The target is acetyl-CoA carboxylase from Paucilactobacillus, and the sequence used here may be just one domain of it. The binding site covers the edge and face of a group of strands, along with nearby loops and part of a helix.

Target sequence: MIETVKQASELIIERLDKAFKPKLHHRYQLMVVDNVYDQTYNFFLDIWHQHNRRRSIPLHSVVTYELQFLEQVINQITANTNLTIVYINFHQQRWPLSQRIIYGRTLDVNKQRKS

The starting design is a minibinder of 66 residues: MTIEVTPKKSKYGGYDIEIEFDDEKGVDPVAFLTKKNLLIIIVFYDDGSTKTFKYPKGKKVTIEID

None of these binders has been made or tested, so all structures and binding effects are predictions. Each mutant is built from the incumbent, the best design so far, and replaces it only by coming out ahead. Mutated positions always belong to the binder.

Binder F32, in the third strand, rests against target V33, N35, Y37 and F44. What does F to M at position 32 do?

Result: The mutant comes out behind in the prediction. Methionine keeps most of these partners but trades target F44 for N89. A flexible chain probably fills this partly aromatic patch less well than a flat ring.

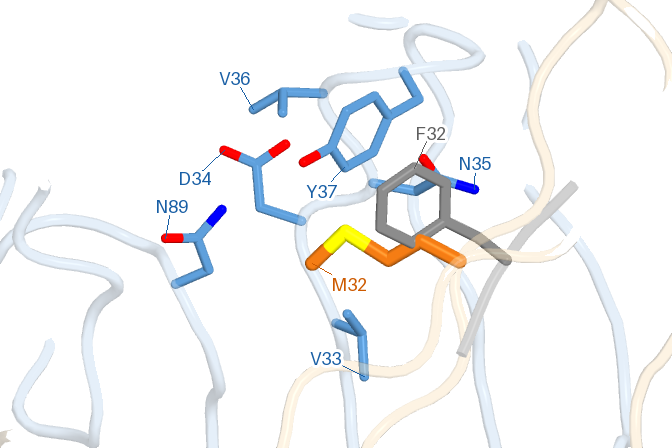
F to M at position 32 near target V33, N35 and Y37, with the old binder laid onto the new pose (old side chain gray, new orange, target blue). These views use one predicted model apiece and draw its polar contacts as dashes; the text follows the consensus of the predictions, so the two can differ.

Binder F21 shares a backbone hydrogen bond with target N52, binder D23 grazes target H51 and N52, and binder D46 has no stable partner. What follows from F to L at position 21, D to E at position 23 and D to K at position 46?

Result: The prediction puts the two designs about level, and the incumbent stays. Binder L21 and E23 only brush target N52, and binder K46 is free. The contacts do not explain why losing the backbone bond costs so little.

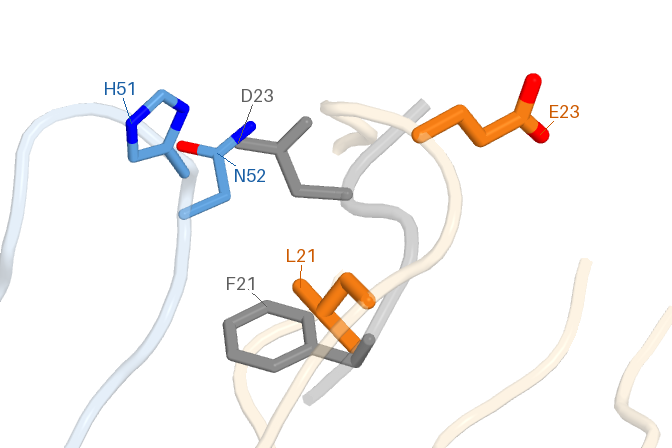
F to L at position 21 and D to E at position 23, beside target H51 and N52.

Binder D46 sits in a loop, without lasting contact with the target. Does D to G at position 46 matter?

Result: It does, leaving the mutant behind in the prediction. Glycine makes no contact either. Elsewhere, binder E18 gains a salt bridge to target R53, while binder F21 loses its backbone bond to target N52. Since lysine was tolerated here in the previous mutant, added loop flexibility is a likelier cause than lost charge.

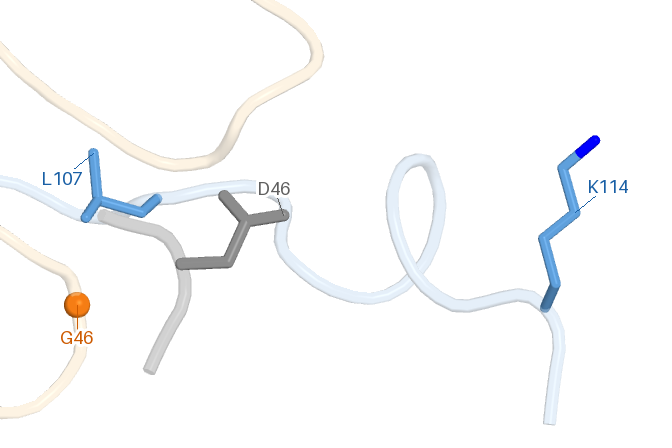
D to G at position 46, with target L107 and K114.

Binder D28 forms a salt bridge with target R54. In the fifth strand, binder T52 skims target Y37 and binder K54 leans on it. How does a mutant fare with D to S at position 28, T to K at position 52 and K to F at position 54?

Result: In the prediction it comes out behind. Binder K52 and F54 meet target Y37 much as before, but binder T34 loses that ring, and the serine merely grazes target R105. The missing salt bridge is a plausible cause, though no mutation is isolated.

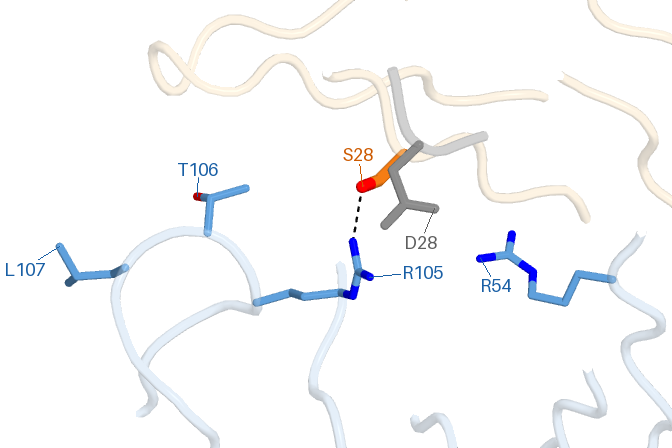
D to S at position 28, near target R54 and R105.

Binder F21, in the second strand, holds target N52 through its backbone. What is the effect of F to W at position 21?

Result: This mutant comes out ahead in the prediction and becomes the incumbent. Tryptophan keeps the backbone bond, adds another hydrogen bond to target N52, and lies against target N52 and R54. Its broader ring probably supports the strand pairing by covering these side chains.

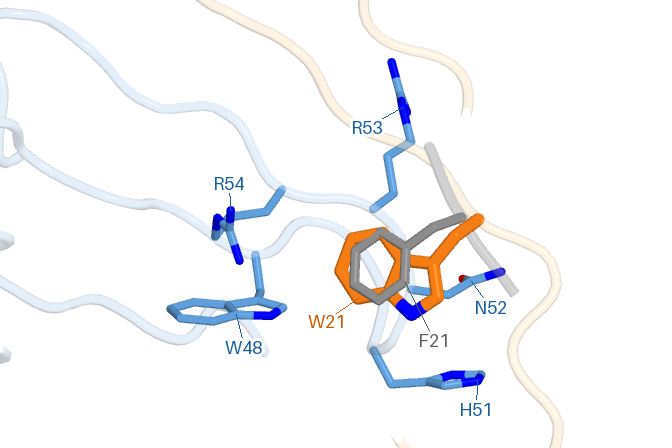
F to W at position 21, with target W48, N52 and R54.

Binder I17 pairs backbone to backbone with target S56. What happens with I to R at position 17?

Result: Arginine comes out behind in the prediction. The binder shifts, the backbone bond disappears, and the new residue only skims target P58. Isoleucine favors strand geometry and may keep this edge aligned, whereas arginine brings positive charge toward an already arginine-rich target strand.

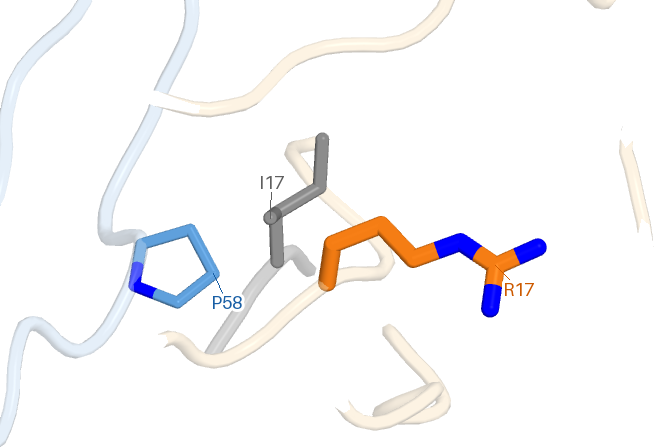
I to R at position 17 near target P58, with the old binder laid onto the new pose.

Binder F32 still nestles among target V33, N35, Y37 and F44. How does F to Q at position 32 compare?

Result: The mutant comes out far behind in the prediction. Glutamine touches target N35 and hydrogen-bonds to target N42, but abandons the valine and both aromatic rings. Together with the milder loss for methionine, this suggests that the patch needs nonpolar coverage, preferably from a ring.

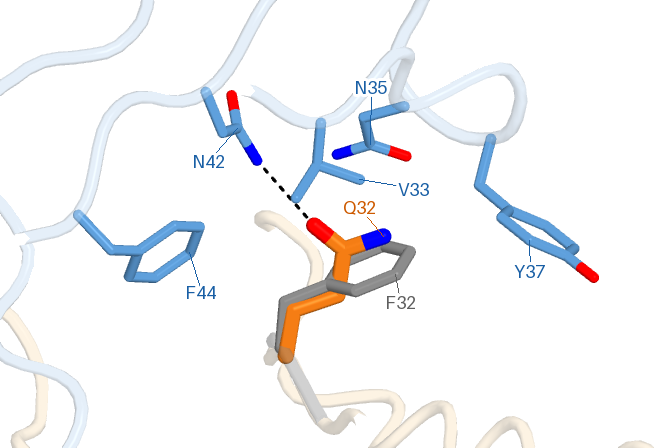
F to Q at position 32, among target V33, N35, Y37, N42 and F44.

Binder Y45, in the fourth strand, lies against target R113. What comes of Y to H at position 45?

Result: Mutant and incumbent come out about even in the prediction, so tyrosine stays. Histidine has no lasting target contact, which suggests that touching target R113 contributes little.

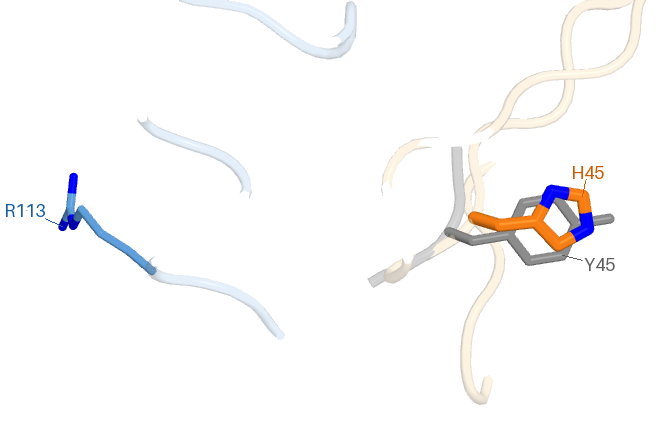
Y to H at position 45, beside target R113.

Binder Y12 reaches from a loop to target A19 and I57. What does removing its hydroxyl, by Y to F at position 12, do?

Result: Phenylalanine comes out ahead in the prediction and is carried forward. It keeps both partners and also meets target R15 and K18 on the helix. Binder S10 now touches target P58, and binder I19 touches target R54. Without the hydroxyl, the ring may settle more easily along the hydrocarbon parts of the helix side chains.

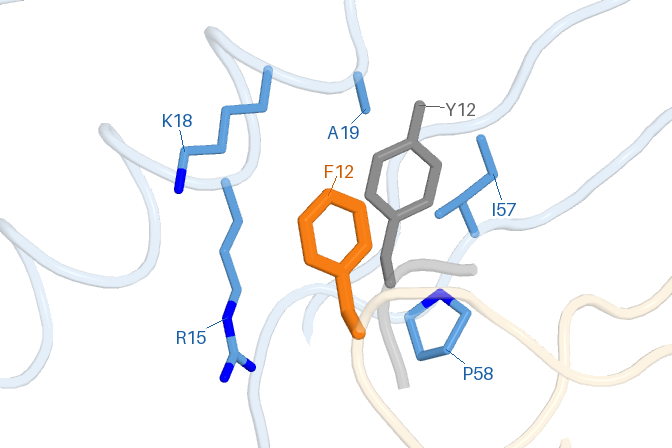
Y to F at position 12, with target R15, K18, A19 and I57.

Binder S10 touches target P58, binder E18 rests on target R55, and binder F44 meets target I88, R105 and T106. What follows from S to G at position 10, E to D at position 18 and F to Q at position 44?

Result: The combination comes out ahead in the prediction, and all three mutations join the incumbent. Glycine loses contact and glutamine only brushes target R105, while binder D18 takes over the salt bridge to target R55 from binder D16. That pairing may be better placed, but no single mutation can be credited.

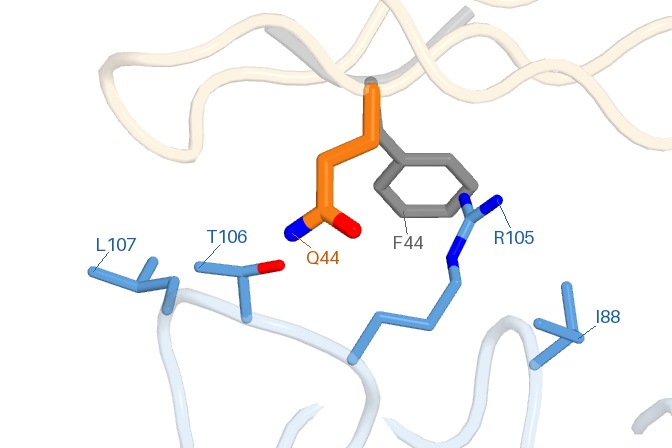
F to Q at position 44, near target I88, R105 and T106.

Binder D16 touches target I57, binder I19 pairs with and leans on target R54, and binder W21 covers target N52 and R54. What happens with D to E at position 16, I to E at position 19 and W to M at position 21?

Result: The prediction places this mutant far behind. Binder E16 adds contact with target R55, and binder E19 gains a salt bridge to target R54 and a hydrogen bond to target S56. Methionine retains only the backbone pairing with target N52. The new polar bonds may fail to repay the lost nonpolar packing, although the effects cannot be separated.

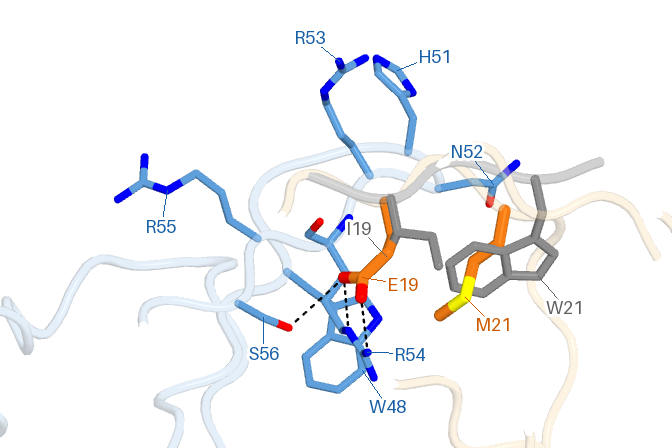
W to M at position 21 and I to E at position 19, along target N52, R54 and S56.

Binder D16 lies by target I57, binder E20 by target R53, and binder V30 by target M31 and I88. How does the design respond to D to F at position 16, E to N at position 20 and V to I at position 30?

Result: It comes out far behind in the prediction. The phenylalanine meets target R55 instead of I57, the asparagine only grazes target N52, and the isoleucine adds target V33 and F44. Binder I19 and W21 both lose contacts, so a disturbed strand edge may be responsible, whichever mutation causes it.

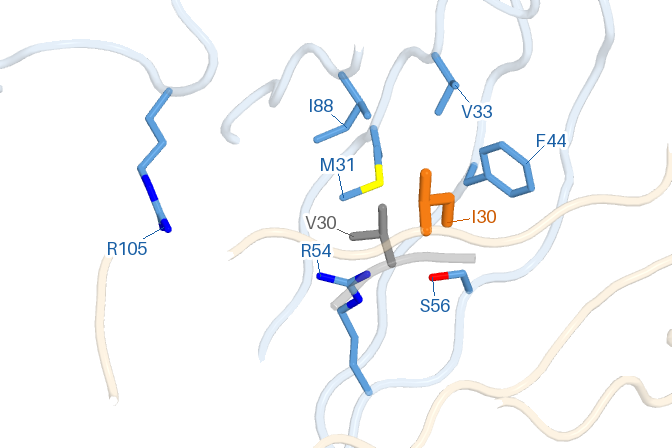
V to I at position 30, among target M31, V33, F44 and I88.

Binder F12 sits against target R15, K18, A19 and I57. What is the effect of F to D at position 12?

Result: Aspartate comes out behind in the prediction. Despite the positive charges nearby, it finds no stable partner. This spot seems to reward a ring's reach and nonpolar surface more than a short, oppositely charged group.

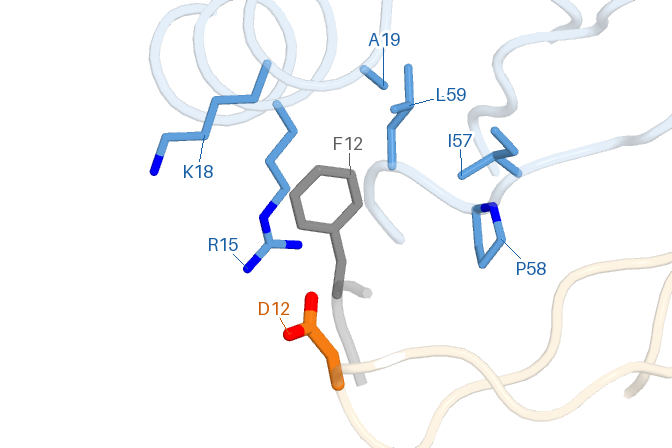
F to D at position 12, with target R15, K18, A19 and I57.

Binder E20 lies alongside target R53. Does E to T at position 20 change anything?

Result: The two come out roughly level in the prediction, and the incumbent is kept. Threonine also rests against target R53, so a negative charge appears unnecessary at this position.

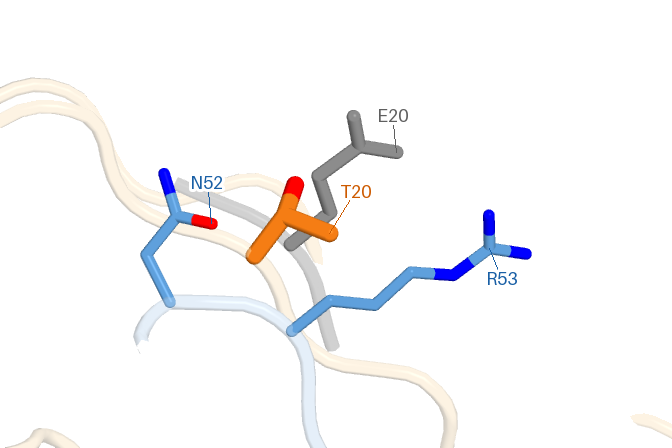
E to T at position 20, beside target N52 and R53.

Binder I40, in the fourth strand, presses against target Y37. How does I to A at position 40 fare?

Result: Alanine comes out far behind in the prediction. It no longer reaches the target, and the binder shifts position. The bulk of isoleucine probably braces the tyrosine ring, and it may also support the binder's own fold.

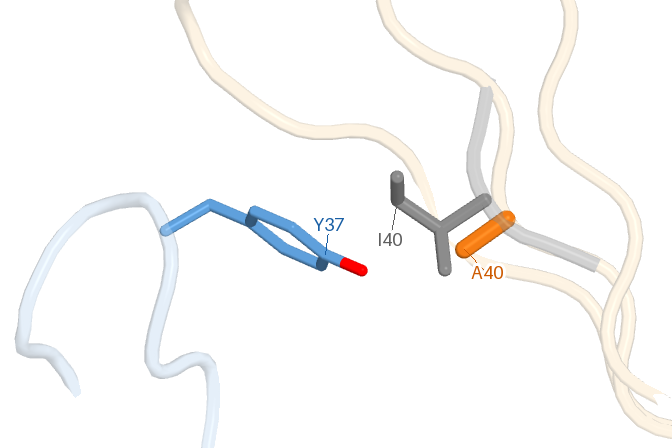
I to A at position 40, beside target Y37.

Binder D16 contacts target I57, binder E20 contacts target R53, and binder L33 lightly brushes target D38 and N42. What comes of D to E at position 16, E to T at position 20 and L to V at position 33?

Result: The mutant comes out ahead in the prediction and takes over as incumbent. Binder E16 keeps target I57 and forms a salt bridge with target R55, while binder D18 gains one with target R53. Threonine stays against target R53, valine has no lasting contact, and binder F12 loses target A19 and I57. Threonine alone made little difference, so the longer reach of glutamate is a plausible explanation, but a contribution from valine cannot be excluded.

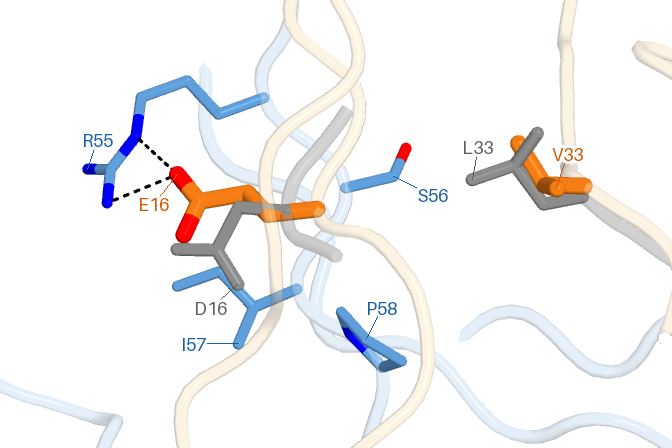
D to E at position 16 and L to V at position 33, with target R55 and I57.

Binder W21 hydrogen-bonds to target N52 and covers target N52, R53 and R54. Binder D23 hydrogen-bonds to target H51, and binder E24 is free. What happens with W to Q at position 21, D to E at position 23 and E to M at position 24?

Result: In the prediction, this mutant comes out behind. Glutamine keeps only the backbone pairing, binder E23 loses target H51, and methionine touches that histidine instead. Salt bridges to target R53 and R54 also vanish. Losing the tryptophan is a likely contributor, given its earlier gain on its own.

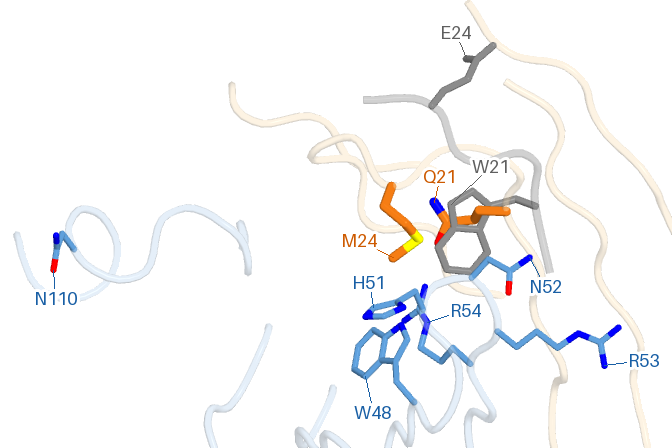
W to Q at position 21 and E to M at position 24, near target H51, N52, R53 and R54.

Binder Q44 makes only glancing contact with target R105 and T106. What does restoring the original residue, by Q to F at position 44, do?

Result: The designs come out about even in the prediction, so glutamine remains. The ring regains target I88 with no clear benefit, suggesting that this position is tolerant and was not the main source of the earlier combined gain.

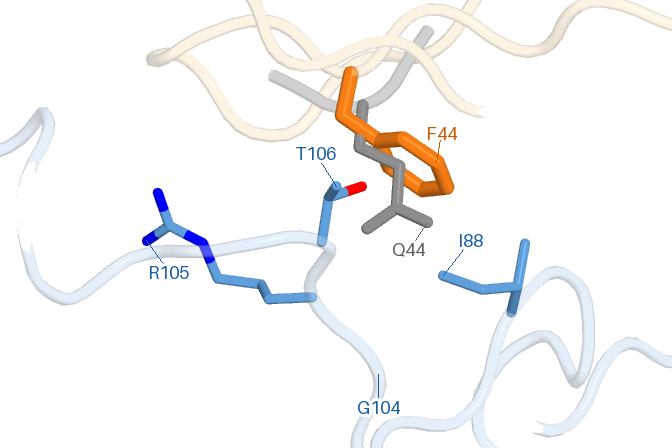
Q to F at position 44, near target I88, R105 and T106.

The best design overall is the incumbent that carries G10, F12, E16, D18, T20, W21, V33 and Q44. It comes out far ahead of the start in the prediction, with a confidently modelled interface.

Final sequence: MTIEVTPKKGKFGGYEIDITWDDEKGVDPVAFVTKKNLLIIIVQYDDGSTKTFKYPKGKKVTIEID

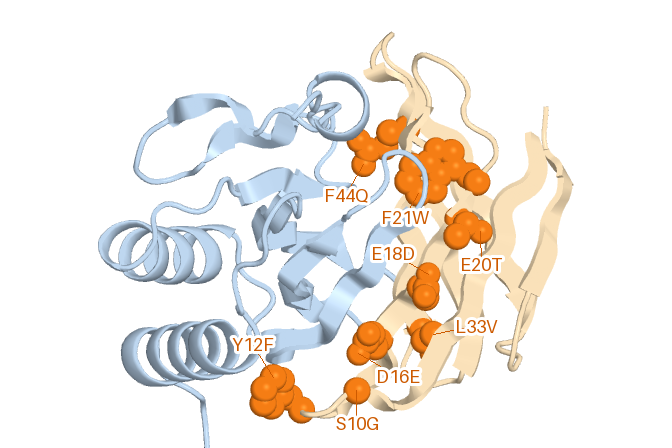
The final complex, with the target pale blue, the binder pale orange and side chains that differ from the start as orange spheres.

The predictions favor a binder that pairs its second strand with the target's strand edge, joining the backbones of binder I17, I19 and W21 to target S56, R54 and N52. Isoleucine suits binder position 17 and probably 19, and tryptophan does best at 21. Acidic side chains at binder positions 16, 18 and 28 meet target R55, R53 and R54, respectively.

On the neighboring face, the predictions favor an aromatic ring at binder position 32 against target V33, Y37 and F44, and a bulky nonpolar side chain at binder position 40 against target Y37. Phenylalanine is preferred at binder position 12, beside the target helix. Binder position 20 accepts glutamate or threonine, and positions 44 and 45 also have some latitude.

For predicted binding, the changes to avoid in the binder are a polar residue at 32, a small one at 40, arginine at 17, aspartate at 12 and glycine at 46. A new hydrogen bond or salt bridge appears to be a poor trade when it costs the nonpolar packing that seats the binder.